# Editing a minibinder against an RrF2 family transcriptional regulator

Our target was an RrF2 family transcriptional regulator from Eubacteriales.

Target sequence: MQLNAKTDYAIRIVIYLAGHRGVTSAQDLSKAVGIPKQYVFSIVNELRGAGIVASTRGVNGGFYLAKAPDKVTLWDIAEITETTMQIVHVDVDSCVSMTVMPEYRLVDGVYRALQHQLEAILKIASIAEILRCAGGNPCSGLLQESRAQ

Starting binder, 67 residues: QKSPAKKRFEKKFMALAKYIDELGEKEENLLFDIYFDAMGTDGSEEEYDEAYEEAARLIIEAQEKKQ

The two are predicted to dock like this:
């Protein structure tokens, strides 16, 4: 189970834009994220469609963060760029399976617990919290532990 | 959901975008403007064709300047 590369690049783009004032060119963004400029089109378009990133027009145009960094989480970005953030295949027959195989309710319970933790962890990690923690300021306990190590 | 015309435009545009490094930074920014304008609307096939032709013109002009 792995987040796709587009999601990782999208997270890098948002972190970079949130940490840099003003408008960032496609070249600077491509260099900072480490991807060819041609891939920036689709990733930024998805982020623009979600209202997270905006662009300025013209020969001096570029990109900037359109939402406050404390309003954007790793969860928000992953939901945009991943096909699904559901770790369990949703199946209309799953209720029938639990009737026929009652012990599967325990497996389903484990899956729901994992899903809940995945959502909770990614929703704690706002872009503002990530940047605050990286700068040595007070931040959530999860990010504090990562910084100390 | 994207229309068939928008999907076809995006596919053609991405083939052109492989040549983005032949542009200067100013022309790169104009190429992004064309893409975002086109992707932000439900245009006609003709409107998408015009957007593609504008993008292609940027690439072709840059290639001609290097010769």

Every structure and binding outcome here was computed, and none was checked by experiment.

## 1. D21Q

Predicted binding by the D21Q candidate trailed that of the starting design, our current lead. In the binder's first helix, D21 had formed a salt bridge with target K37, which the neutral glutamine only grazed. Binder M14 and A17 also left target F41, so the cost probably involved both charge and packing.

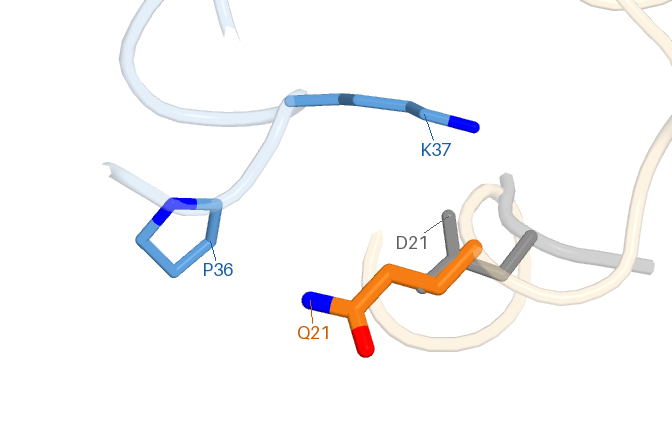
D21Q beside target P36 and K37, with the old side chain gray, the new one orange and target residues blue. Dashes in these pictures mark polar contacts in a single prediction; the text counts only contacts that most of the models share.

## 2. K26I+D37A

Next to the current lead, K26I+D37A was predicted to bind far worse. In the binder's second helix, K26 had rested against target V59, and D37 had paired with target R57. The candidate could not be placed reliably on the target. Removing a salt bridge was a plausible cause, but we could not separate the edits.

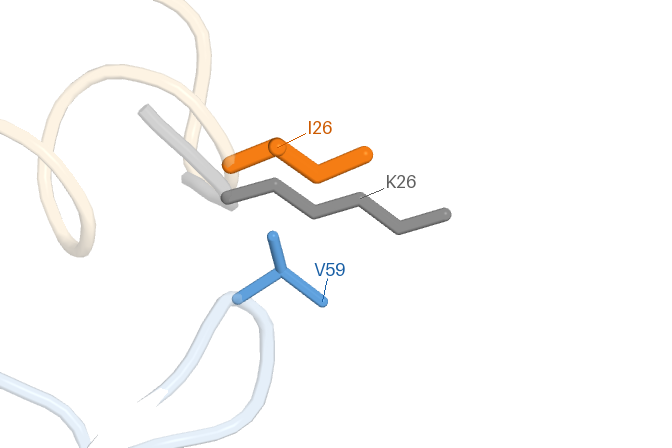
The K26I edit near target V59.

## 3. K26P

Given K26P, the candidate was expected to surpass the current lead in binding, and it took over. Proline leaned on target V59 just as lysine had, so the contacts did not explain the gain. Proline often suits the beginning of a helix, however, and may have steadied this end of the second one.

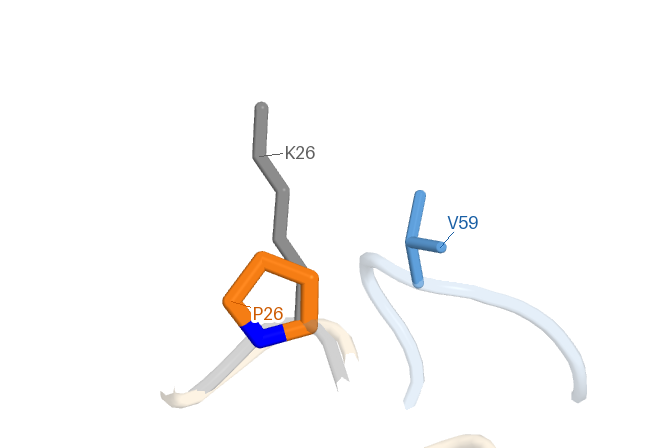
The K26P edit near target V59.

## 4. P26R+E28D

Versus the current lead, now carrying P26, P26R+E28D was predicted to be the weaker binder. Arginine still met target V59, and nearby D28 kept the salt bridge to target K37. But binder D21 lost its own bridge to K37, and binder M14 and A17 slipped off target F41. Either losing proline or shortening the acid might have shifted the fit.

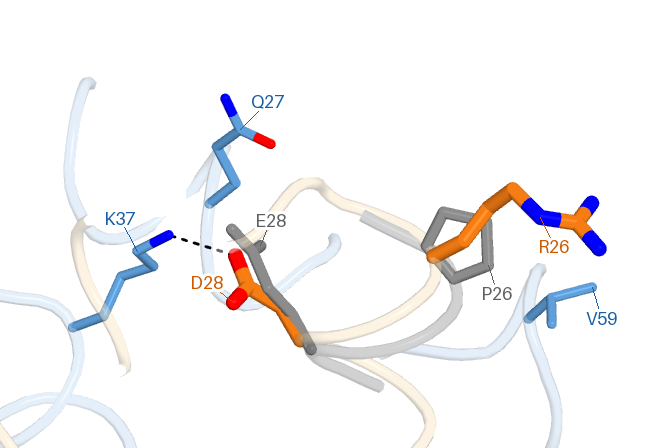
P26R+E28D with target Q27, K37 and V59.

## 5. G40D+K66A

G40D+K66A was a better predicted binder than the current lead, and both edits were carried forward. G40, in the binder's second helix, had made no lasting contact. Aspartate there formed a salt bridge with target R48, while binder M39 settled against target N45. Position 66, in the third helix, had no stable contact before or after. The new charge pair was the likelier explanation, though neither edit was tried alone.

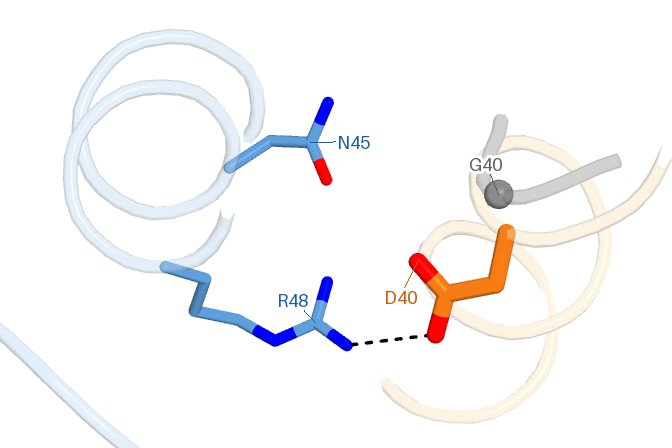
The G40D edit with target N45 and R48.

## 6. F13Y

Our model suggested that F13Y greatly hindered recognition of the target. In the binder's first helix, tyrosine lay against target F41 as phenylalanine had. Elsewhere, binder M14 reached target S42 and binder F32 left target V40. Such modest changes hardly explained the drop, though the added hydroxyl may have been unwelcome in a nonpolar cluster.

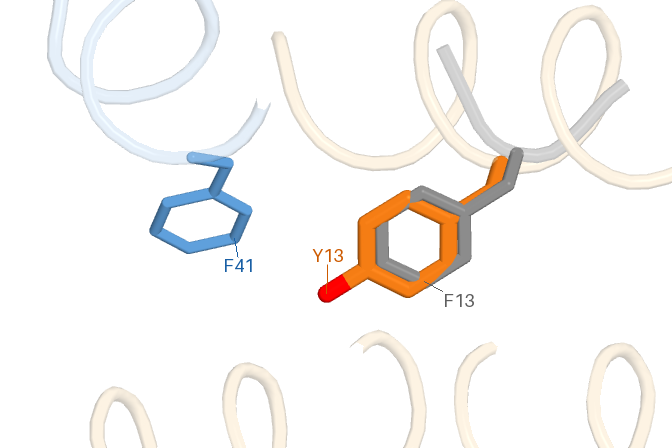
The F13Y edit beside target F41.

## 7. N29I+D40N

Modelled binding by N29I+D40N fell far behind that of the current lead, and no dependable complex emerged. From the binder's second helix, N29 had hydrogen-bonded to the backbone of target loop residues V59 and G61, which an isoleucine side chain cannot do. D40N removed the charge facing target R48. Either loss could have mattered.

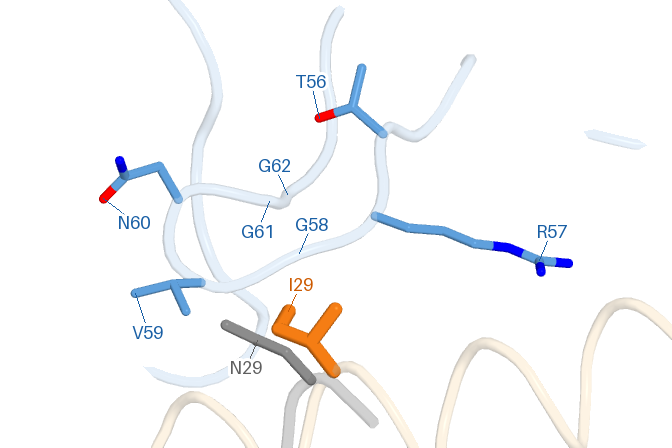
The N29I edit beside the target stretch from T56 to G62.

## 8. A17L

Next to the current lead, A17L was predicted to bind about equally well, and it was not kept. The larger leucine, in the binder's first helix, still touched target F41. Binder F36 gained contact with that ring as binder I20 and L31 lost it. The extra bulk seemed to redistribute the packing without improving it.

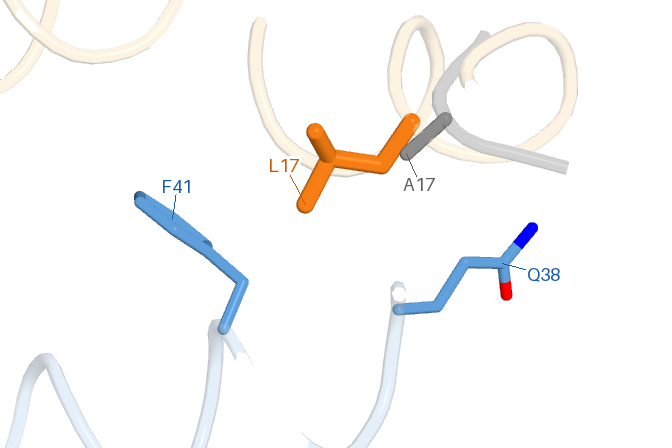
The A17L edit with target Q38 and F41.

## 9. Y35M

Given Y35M, the candidate was expected to fall far short of the current lead in binding. Methionine in the binder's second helix reached the same target residues as tyrosine, F41 and N45. Around it, though, binder F32 left target V40, F36 left target V44, and M39 left target N45. A rigid ring may have supported this stretch better than a flexible chain.

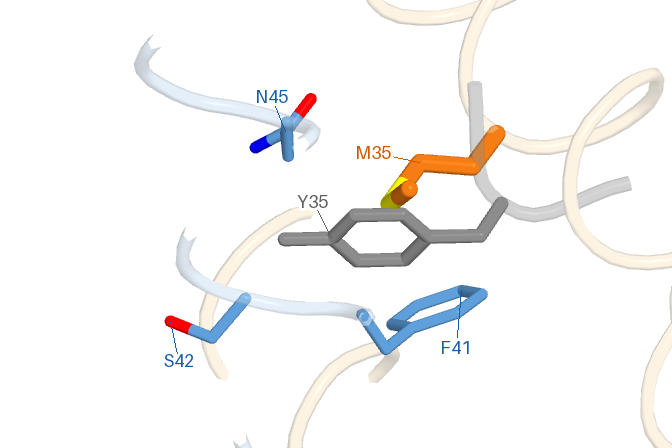
The Y35M edit with target F41, S42 and N45.

## 10. F32Y

Versus the current lead, F32Y came out as the weaker binder in the prediction. From the middle of the binder's second helix, F32 had nestled among target A26, V40, F41 and F63. Tyrosine kept those contacts and added a hydrogen bond to the backbone of target K37. That bond perhaps did not repay the cost of extra bulk and polarity in a hydrophobic site.

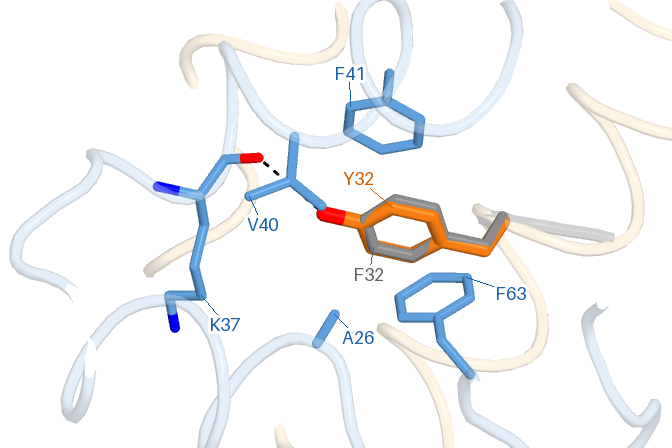
The F32Y edit among target A26, K37, V40, F41 and F63.

## 11. F13G+Y35W

F13G+Y35W was a worse predicted binder than the current lead. Tryptophan preserved the packing against target F41 and N45 and added a hydrogen bond to N45. Glycine, with no side chain, all but lost touch with F41, and binder D21 lost its salt bridge to target K37. Glycine may also have loosened the first helix, so tryptophan's own effect remained unknown.

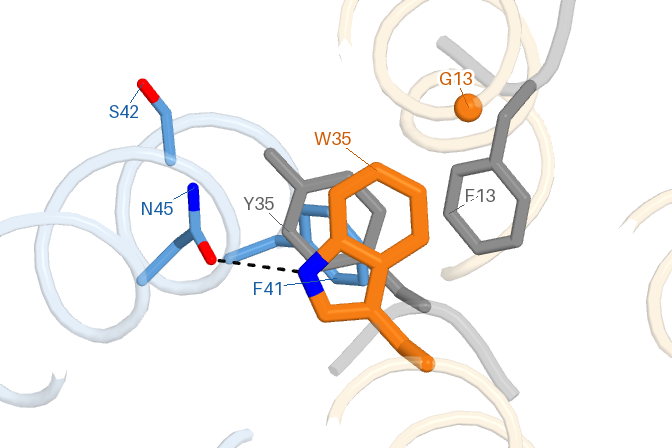
F13G+Y35W with target F41, S42 and N45.

## 12. F13R+P26H

Our model suggested that F13R+P26H severely impaired recognition. Arginine still touched target F41, and histidine still touched target V59. Yet binder M14, A17 and I20 all came away from F41. A charge may have disturbed that nonpolar cluster, although the loss of proline could also have contributed.

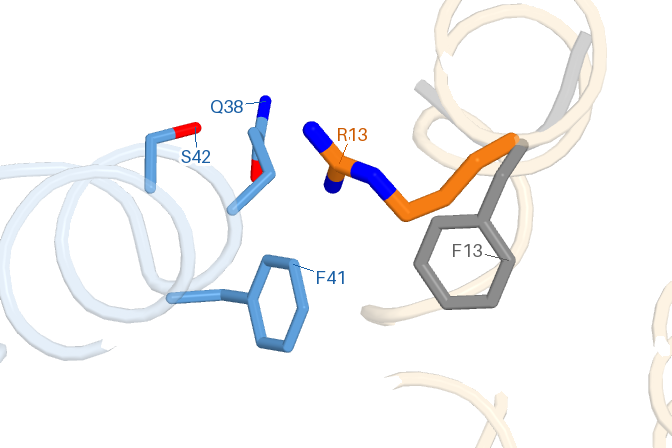
The F13R edit with target Q38, F41 and S42.

## 13. D33W+F36Y

Predicted binding by D33W+F36Y lagged far behind that of the current lead. Both edits lay in the binder's second helix. Tryptophan spread over target S55, T56 and R57, giving up aspartate's hydrogen bond to the backbone of target G58. Tyrosine kept most of phenylalanine's packing and bonded to the backbone of target V40 and F41. Meanwhile, binder P26 and N29 lost their packing on target V59. The new contacts apparently could not offset a looser hold on the loop.

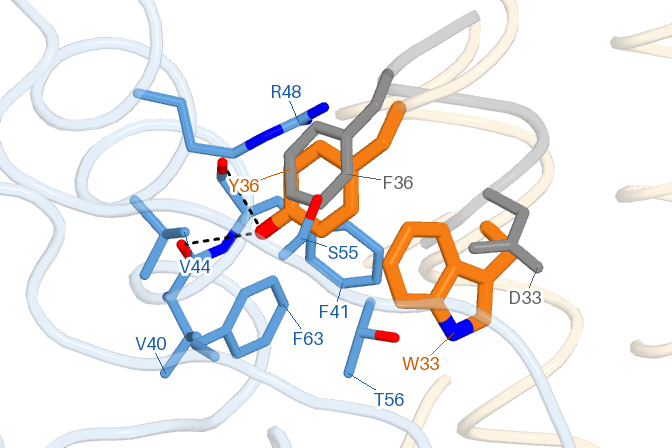
D33W+F36Y with target V40, F41, V44, R48, S55, T56 and F63.

## 14. E25M+E28R

Next to the current lead, E25M+E28R was expected to bind much worse. E25, in the binder loop before the second helix, had hydrogen-bonded to target S25, and E28 had paired with target K37. Both replacements rested on target Q27 instead. Reversing the charge beside K37 was the more obvious suspect, but it was not tested separately.

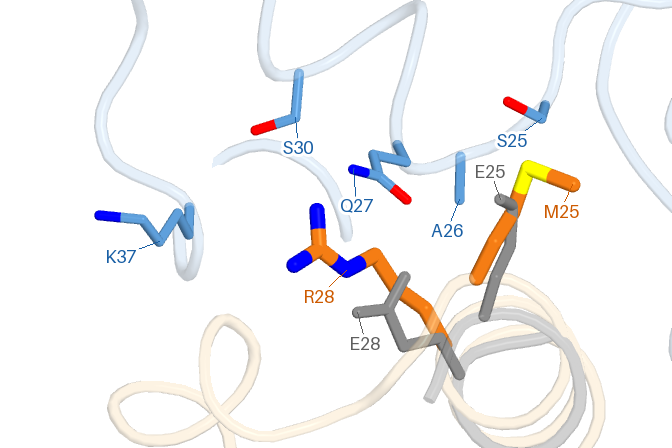
E25M+E28R with target S25, A26, Q27, S30 and K37.

## 15. M14F

Given M14F, the candidate was expected to bind less well than the current lead. In the binder's first helix, phenylalanine retained methionine's contact with target F41 and also reached target S42. No contact was lost, so the contacts left the decline unexplained.

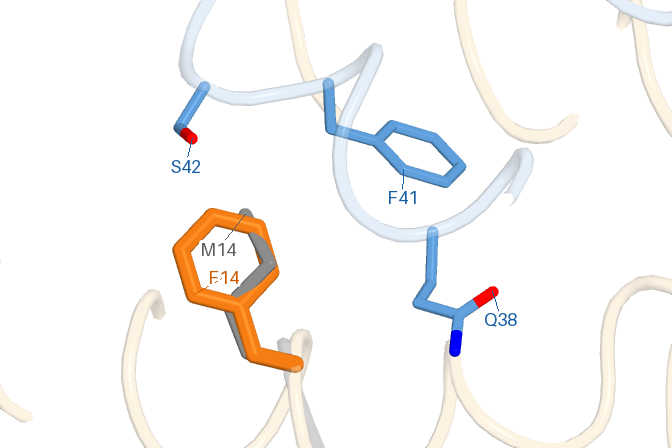
The M14F edit with target Q38, F41 and S42.

## 16. P26W+M39R

Versus the current lead, P26W+M39R was predicted to be much the weaker binder. P26 had lain against target V59, and M39, late in the binder's second helix, against target N45. With no trustworthy complex, we could only speculate that losing proline, or adding positive charge near target R48, was responsible.

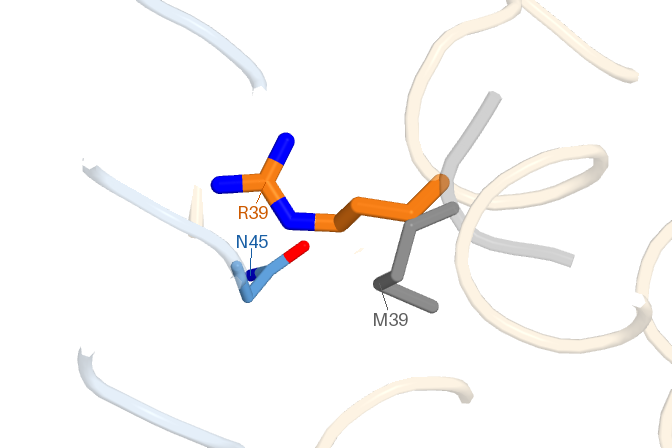
The M39R edit near target N45.

## 17. M14F+F32V

M14F+F32V was a better predicted binder than the current lead and replaced it. The smaller valine kept target F41 and F63 but gave up A26 and V40, while binder F14 met target Q38 and F41. Binder A17 moved from F41 to Q38. The backbones of binder I20 and D21 now hydrogen-bonded to target K37, although D21's salt bridge and binder E25's bond to target S25 disappeared.

Since M14F alone had fared worse, F32V made the difference in this background, perhaps by leaving room for the first helix to resettle. F32V was never tried by itself.

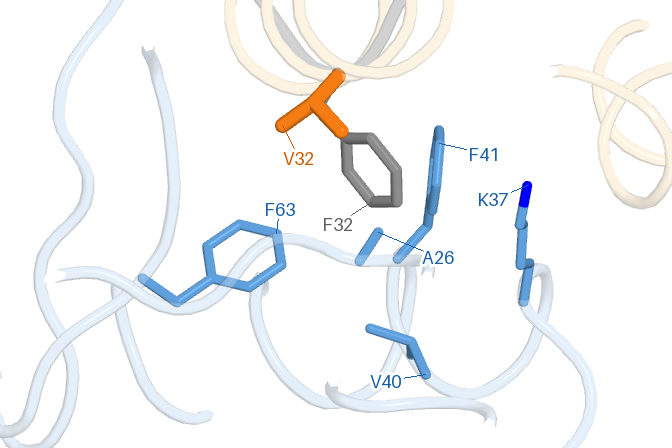
The F32V edit among target A26, K37, V40, F41 and F63.

## What the predictions favored

The best design overall carried M14F+K26P+F32V+G40D+K66A. It was predicted to bind far better than the starting design, with a confidently modelled interface.

Final binder: QKSPAKKRFEKKFFALAKYIDELGEPEENLLVDIYFDAMDTDGSEEEYDEAYEEAARLIIEAQEKAQ

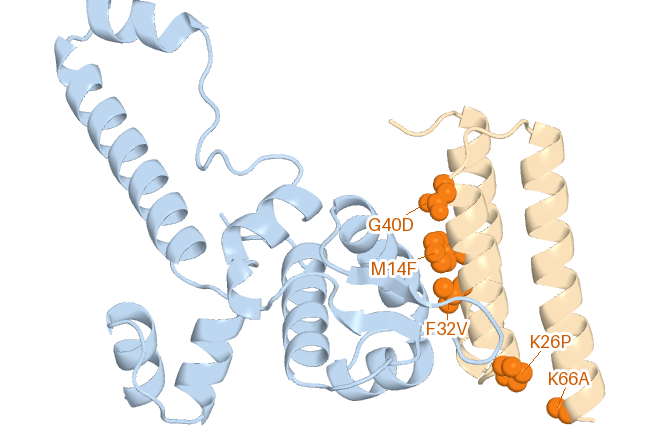
The final complex, with the target pale blue, the binder pale orange and side chains that differ from the start as orange spheres.

The predictions favored a largely nonpolar cluster around target F41, built from binder F13, F14, I20, L31, V32 and Y35, with F36 alongside against target V44 and F63. Phenylalanine suited position 13 and an aromatic ring appeared to suit 35, while a small hydrophobic side chain at 32 worked when paired with F14.

Around that core, the favored design set acids against the target's positive charges: binder E28 with K37, D37 with R57, and D40 with R48. It held the target's G58 to G61 loop through proline at 26 and hydrogen bonds from binder N29 and D33 to the loop's backbone.

The predictions argued against tyrosine at 13 or 32 and methionine at 35. Candidates that replaced P26, stripped away those acidic charges or removed the hydrogen bonds to the loop also fared worse, though always with two edits at once. Extra contacts alone were no guarantee of better predicted binding.